# Mutating a nanobody against a DprA winged helix protein

The target is a DprA winged helix domain-containing protein from Eubacteriales, possibly represented here by just one domain.

Target sequence: MDEELFRHLVFLEKDSGIDMEEFIKLGYFIRCNDTVYRTEKLEEELKEFIEVKKESLFAAIKELGSAKDINKVMELAGIQQFITFSILADELVREGRIVKDKENICLLK

Starting nanobody: QLQLVESGGGLVQAGGSMRLSCAASRNIDFYVMGWHRQAPGKQRELVAKIFIEVPRYADSVKGRFTISRDNTKNTVYLQMNSLKVEDTAVYYCAARPAFEVEEYWGQGTQVTVSS

Predicted structure:
């Protein structure tokens, strides 16, 4: 899974060159009686993508001391999309590993 | 359960403007929030959606409608400008957790554009 596919899975975009039938072909969803369900493959690949990129983001925040310069943090973490950064940063906050304030993200000690 | 309450609908003349609001009962940070509409005798269609600060629009409303959100109020807005008679519909607020297919829906608010 790459970051572009990750973004498409956020929106389940029909008109971006990927739609639900393509997600089903990839094995991420299954249709049963007109109802669409997530597959174990999707859950496992999302979990792996999030864990790997989250650790890269955390390491970048530690190296730079904060996430005050979001573009620099993203570049160091190998994250190209703000949506990816936002999802991963909020996961780190939920885990108590970082805190958000009005101006920057800090390492939780 | 996430609950959504739309407001701001009513009667407006063609060329006019109207703003719809959707108040959510809880934090919406990781929901794809959206507006759909259903005209009489037609299927419900996507109008606009937003995740975080990234909006998407149906072609029929690009340049006329703007979706926005206020996370401090758990509220999503649809600013509708240059309204046309064909924009007449019931407008529904929708919320979908990111990566999931299940959506939560509001009750709908009627928008009527008269010539």
């Amino acid at each position: 899974m790459d970051e572009e596919l990750f973004r498409h899975l956020v929106f389940l975009e029909k008109d971006s060159g990927i739609d639900m039938e393509e997600f089903i072909k990839l094995g991420y969803f299954i249709r049963c009686n007109d109802t669409v369900y997530r597959t174990e493959k999707l859950e496992e690949e999302l979990k792996e993508f999030i864990e790997v990129k989250k650790e890269s983001l955390f390491a970048a925040i530690k190296e730079l001391g904060s996430a005050k310069d979001i573009n620099k943090v993203m570049e160091l973490a190998g994250i190209q999309q703000f949506i990816t950064f936002s999802i991963l940063a909020d996961e780190l906050v939920r885990e108590g590993r970082i805190v958000k304030d009005k101006e920057n993200i800090c390492l939780l000690k | 359960q996430l609950q959504l309450v739309e407001s701001g609908g009513g009667l407006v003349q063609a060329g006019g403007s109207m703003r719809l609001s959707c108040a959510a009962s809880r934090n919406i940070d990781f929901y794809v929030m959206g507006w759909h509409r259903q005209a009489p005798g037609k299927q419900r269609e996507l109008v606009a959606k937003i995740f975080i600060e990234v909006p998407r629009y149906a072609d029929s409303v690009k340049g006329r409608f703007t979706i926005s959100r206020d996370n401090t109020k758990n509220t999503v807005y649809l600013q509708m400008n240059s309204l046309k008679v064909e924009d007449t519909a019931v407008y529904y607020c929708a919320a979908r957790p990111a990566f999931e297919v299940e959506e939560y829906w509001g009750q709908g608010t009627q928008v009527t554009v008269s010539s």

The site is largely helical. It includes the target's nonpolar F6, V10, F11, L46, I83 and I87, along with polar S86 and charged D90, E91 and R94. A loop supplies L12 and E13, and strands supply F29, V36 and R38. Residues are numbered sequentially along each chain, not by an antibody scheme.

All structures and binding outcomes here are computed predictions, not measurements. Each mutant is made from, and compared with, the working design, meaning the best so far. Mutations are always in the binder.

1. V54L lengthens a CDR2 valine that rests against target F11 and I83. According to the prediction, it makes the binder worse at holding the target. The mutant cannot be placed reliably, so its contacts are unknown, but leucine may need more room than this spot offers. V54 stays.

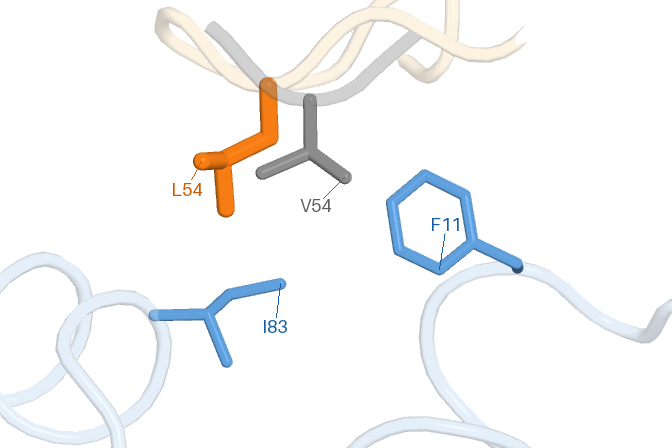
V54L beside target F11 and I83, with the old side chain gray, the new one orange and target residues blue. Here and below, any dashes link polar atoms that lie close in one sampled model; the discussion ignores those that don't recur across predictions.

2. I50V+I52W+F99Y alters two loops. In CDR2, I50 grazes target F11 and I52 lies against target S86, while F99 in CDR3 sits among target F6, L9, V10 and L46. When binding is computed, the combination hurts it badly and is dropped. No dependable complex emerges, and the loss cannot be assigned to any one mutation.

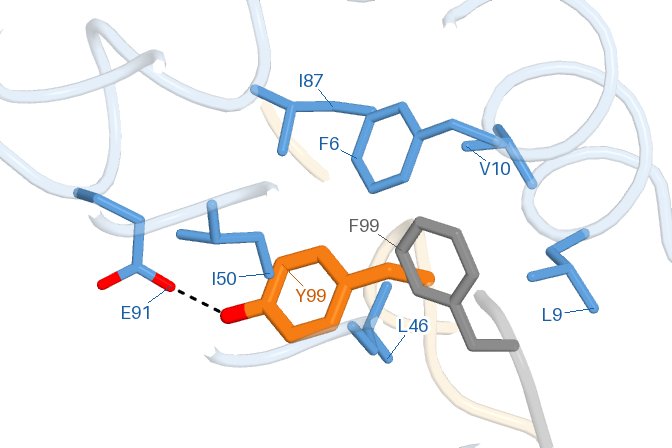
F99Y with target F6, L9, V10, L46, I50, I87 and E91.

3. I50F puts an aromatic ring at the CDR2 position that only brushes target F11. As far as predicted binding goes, it is detrimental, so the isoleucine stays. The mutant's placement is uncertain. With so little direct contact to lose, the cause may be a disturbance within the nanobody itself.

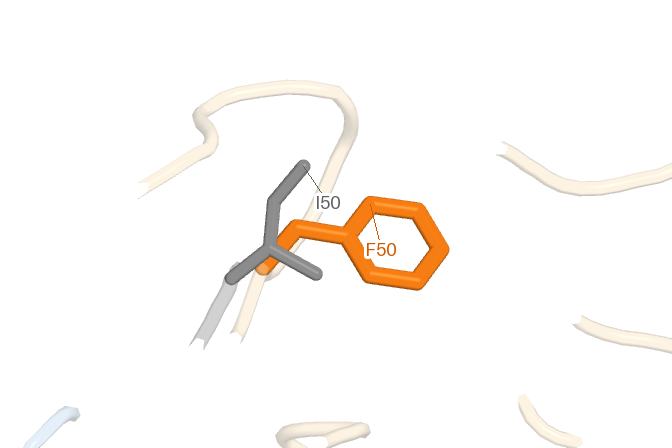
I50F, with no target residue close enough to be drawn.

4. F30K+F51Y+F99L replaces three phenylalanines. F30 in CDR1 touches target D90, F51 in CDR2 covers target V10, F11, I83 and I87, and F99 meets the patch around target F6. With these mutations, the complex is expected to form less readily, and none is kept. Lost ring packing could contribute, but there is no trustworthy structure to check, and the three effects cannot be separated.

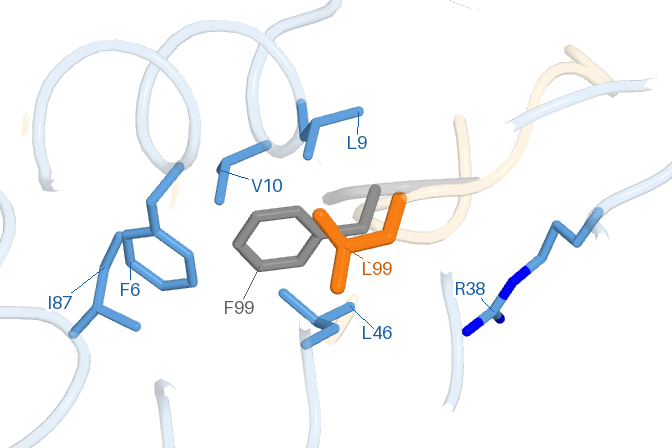
F99L with target F6, L9, V10, R38, L46 and I87.

5. F99W enlarges the CDR3 ring lying against target F6, L9, V10 and L46. The prediction is that it makes the binder far worse at holding the target. The new contacts cannot be established, but tryptophan's double ring is plausibly too bulky for this hydrophobic patch. The working design is unchanged.

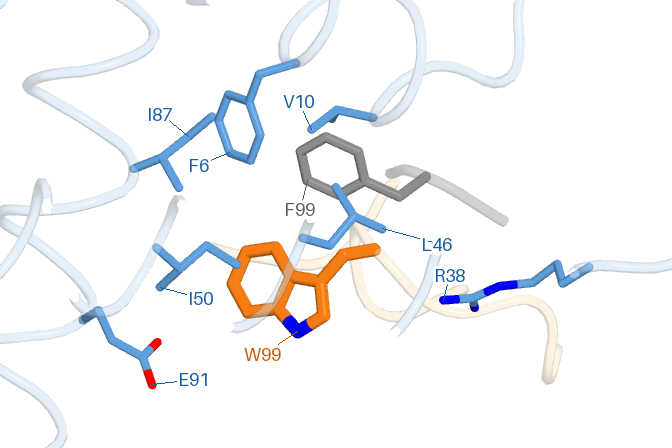
F99W with target F6, V10, R38, L46, I50, I87 and E91.

6. V101K puts a charge in place of a CDR3 valine that contacts target strand residues F29 and V36. Evaluated computationally, it hurts binding severely, and V101 stays. No clear binding arrangement is found. A likely reason is that lysine's amino group would give up water to face a nonpolar surface, with the positive target R38 nearby.

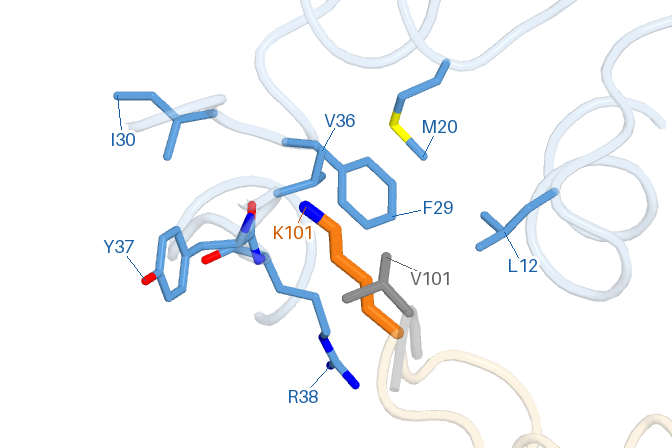
V101K, laid onto the earlier design's pose, with target residues including M20, F29, V36 and R38.

7. K49W replaces a CDR2 lysine that lies along target F11 and hydrogen bonds to its backbone. For modelled binding, the mutation is detrimental, so the starting nanobody remains the working design. The mutant's geometry is unresolved, though a rigid indole probably cannot reach the backbone as flexible lysine does.

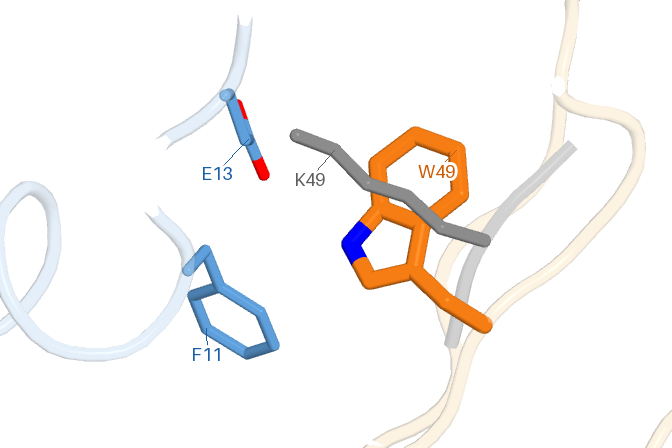
K49W with target F11 and E13.

8. I52N swaps the CDR2 isoleucine resting on target S86 for a small amide. If the binder undergoes this mutation, its complex is predicted to form far more readily. N52 hydrogen bonds to target S86 and D90, while binder F30 loses its contact with D90. Asparagine probably suits this polar stretch of helix because it gives the hydroxyl and carboxylate a bonding partner, which isoleucine's side chain cannot do. I52N joins the working design.

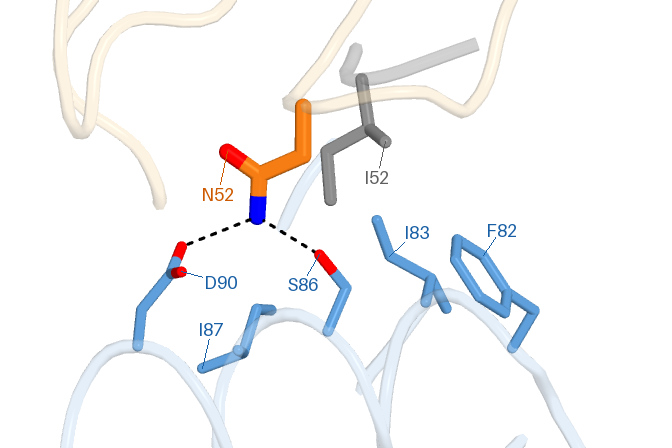
I52N with target F82, I83, S86, I87 and D90.

9. F99H changes the ring that contacts target F6, L9, V10 and L46 to an imidazole. According to the prediction, it leaves the binder much worse at holding the target, and it is set aside. No reliable contacts can be read. Histidine is smaller and more polar than phenylalanine, so this patch seems to need more hydrophobic surface than it supplies.

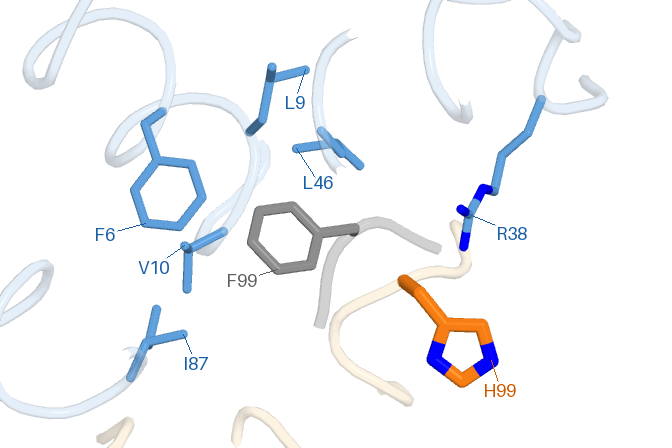
F99H, laid onto the earlier design's pose, with target residues including F6, L9, V10 and L46.

10. R96N shortens a CDR3 arginine that hydrogen bonds to the backbone of target V10 and F11 and leans on target L12. Computed binding is badly hurt, and R96 stays. The mutant has no well-defined position on the target. Asparagine can also donate hydrogen bonds, but it is probably too short to make these.

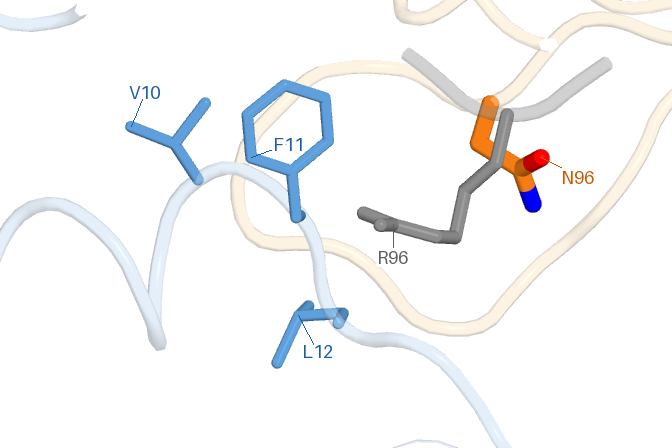
R96N with target V10, F11 and L12.

11. A98L extends a CDR3 alanine that scarcely reaches target V10. As far as binding the target goes, it is predicted to be beneficial. L98 settles against both V10 and I87 of the target, apparently filling hydrophobic space that a methyl group leaves open. The working design now carries I52N+A98L.

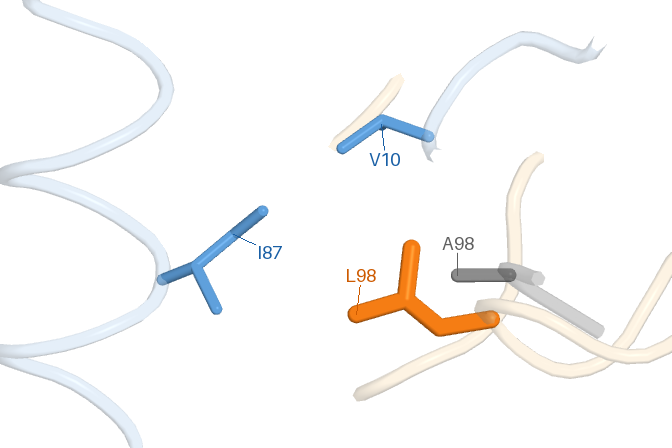
A98L with target V10 and I87.

12. V32W enlarges a CDR1 valine that touches target V10 and F11. The complex is expected to form far less readily, so V32 stays. W32 keeps both contacts and hydrogen bonds to the V10 backbone, and binder R96 gains a bond to the backbone of target L12. However, binder K49 and F51 both lose their packing against target F11, and K49 loses its hydrogen bond there too. The large ring seems to displace neighbors whose contacts are worth more than the added bonds.

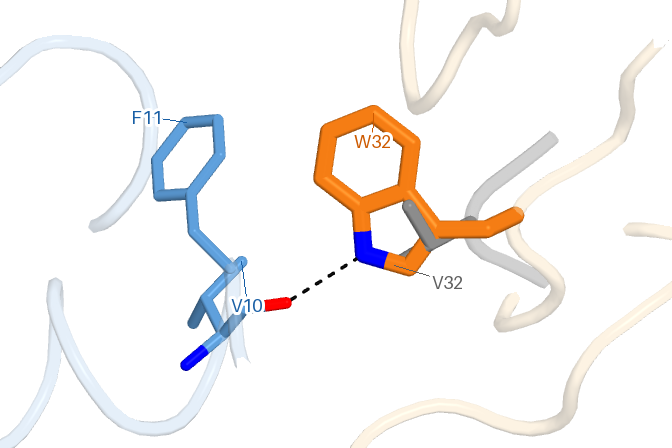
V32W with target V10 and F11.

13. L98V+F99V+V101I changes three CDR3 residues. L98 touches target V10 and I87, F99 the patch around target F6, and V101 target F29 and V36. The prediction makes this binder far worse at holding the target, and the set is discarded. No credible bound structure results. Shrinking positions 98 and 99 may leave gaps, but no single mutation can be blamed.

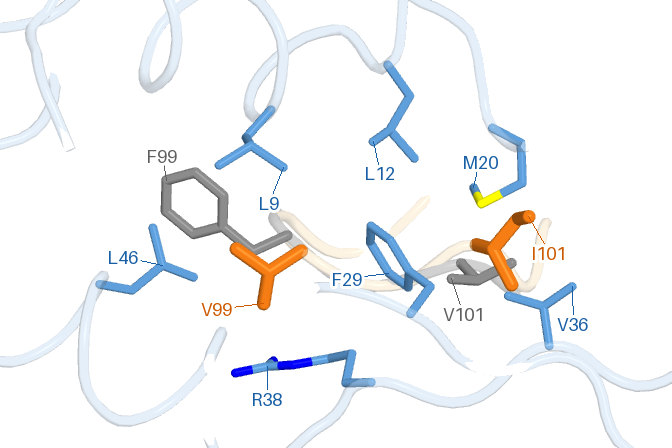
F99V and V101I, laid onto the earlier design's pose, with target residues including L9, F29, V36 and L46.

14. L98I exchanges the leucine against target V10 and I87 for its isomer. In the computed comparison, it hurts binding, and L98 stays. I98 touches the same two residues, so the contacts do not explain the loss. Branching closer to the backbone may fit the space or the loop less well.

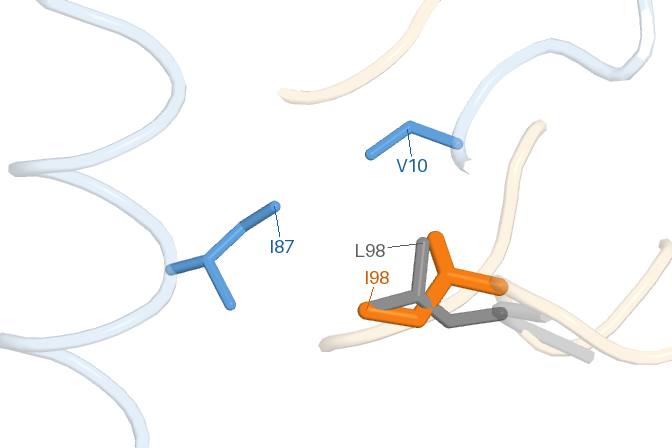
L98I with target V10 and I87.

15. F30R+F51Y+F99Y touches all three CDRs. F30 now lies against target R94, F51 against target V10, F11, I83 and I87, and F99 against target F6, L9, V10 and L46. For predicted binding the combination is beneficial, and all three join the working design. R30 forms a salt bridge with target E91 while staying against the like-charged R94. Y51 keeps the old ring's contacts except V10. Y99 keeps F6 and L46, leaves L9 and V10, and reaches target I50. The salt bridge or the shifted rings may account for the gain, but neither is tested alone. Both tyrosines also appear in losing combinations (mutants 2 and 4), so a group's outcome is no verdict on each member.

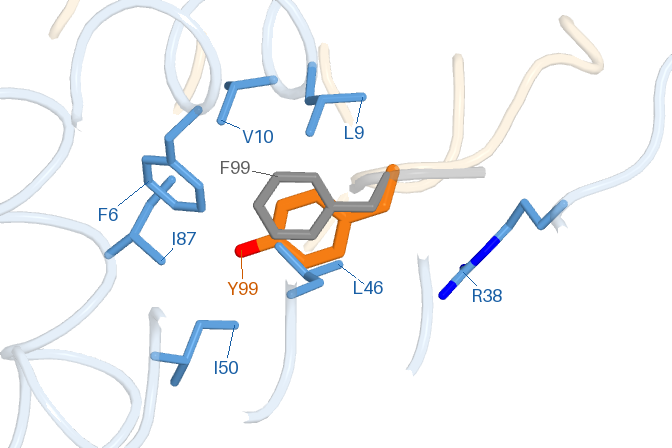
F99Y with target F6, L9, V10, R38, L46, I50 and I87.

16. K49T shortens the lysine that hydrogen bonds to the backbone of target F11 and now lies against both F11 and E13. With this mutation, the complex is predicted to form far less readily, and K49 stays. The mutant cannot be positioned with confidence. Since tryptophan also fares poorly here, lysine's combination of reach, flexibility and charge probably matters.

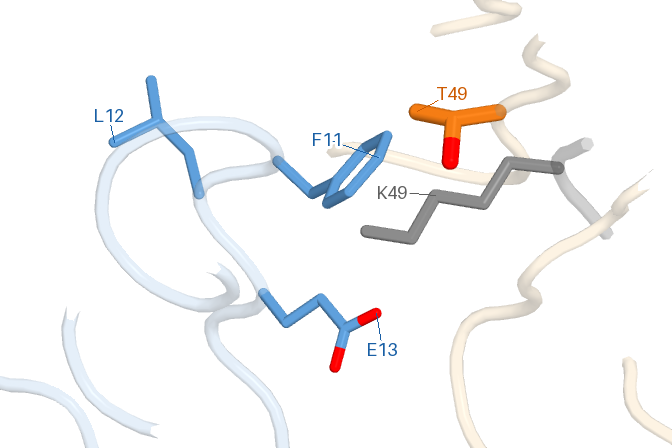
K49T with target F11, L12 and E13.

The best design overall is mutant 15, which carries F30R+F51Y+I52N+A98L+F99Y. It is predicted to bind far better than the starting nanobody, and its interface is modelled with confidence.

Final nanobody: QLQLVESGGGLVQAGGSMRLSCAASRNIDRYVMGWHRQAPGKQRELVAKIYNEVPRYADSVKGRFTISRDNTKNTVYLQMNSLKVEDTAVYYCAARPLYEVEEYWGQGTQVTVSS

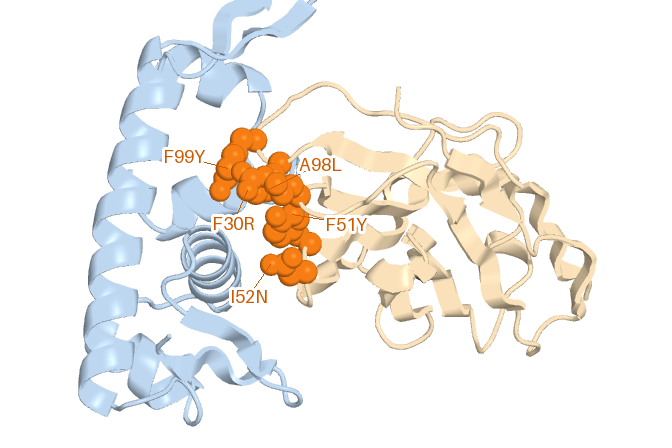
The whole final complex, with the target pale blue, the binder pale orange and side chains that differ from the start as orange spheres.

Against this target, the predictions favor long hydrogen bond donors at binder positions 49 and 96, where lysine and arginine reach the target backbone around F11. They strongly favor asparagine over isoleucine at 52, facing target S86 and D90. The final model also has salt bridges from binder D29, R30, R56 and E100 to target R94, E91, E13 and R38, respectively, though their individual worth is untested.

On the nonpolar surfaces, the predictions favor closely fitted binder side chains: valines at 32, 54 and 101, leucine at 98 against target V10 and I87, and six-membered aromatic rings at 51 and 99, both tyrosines in the best design. They argue against extra bulk at binder positions 32, 50 and 54, tryptophan or histidine at 99, lysine at 101, and shorter side chains at 49 or 96.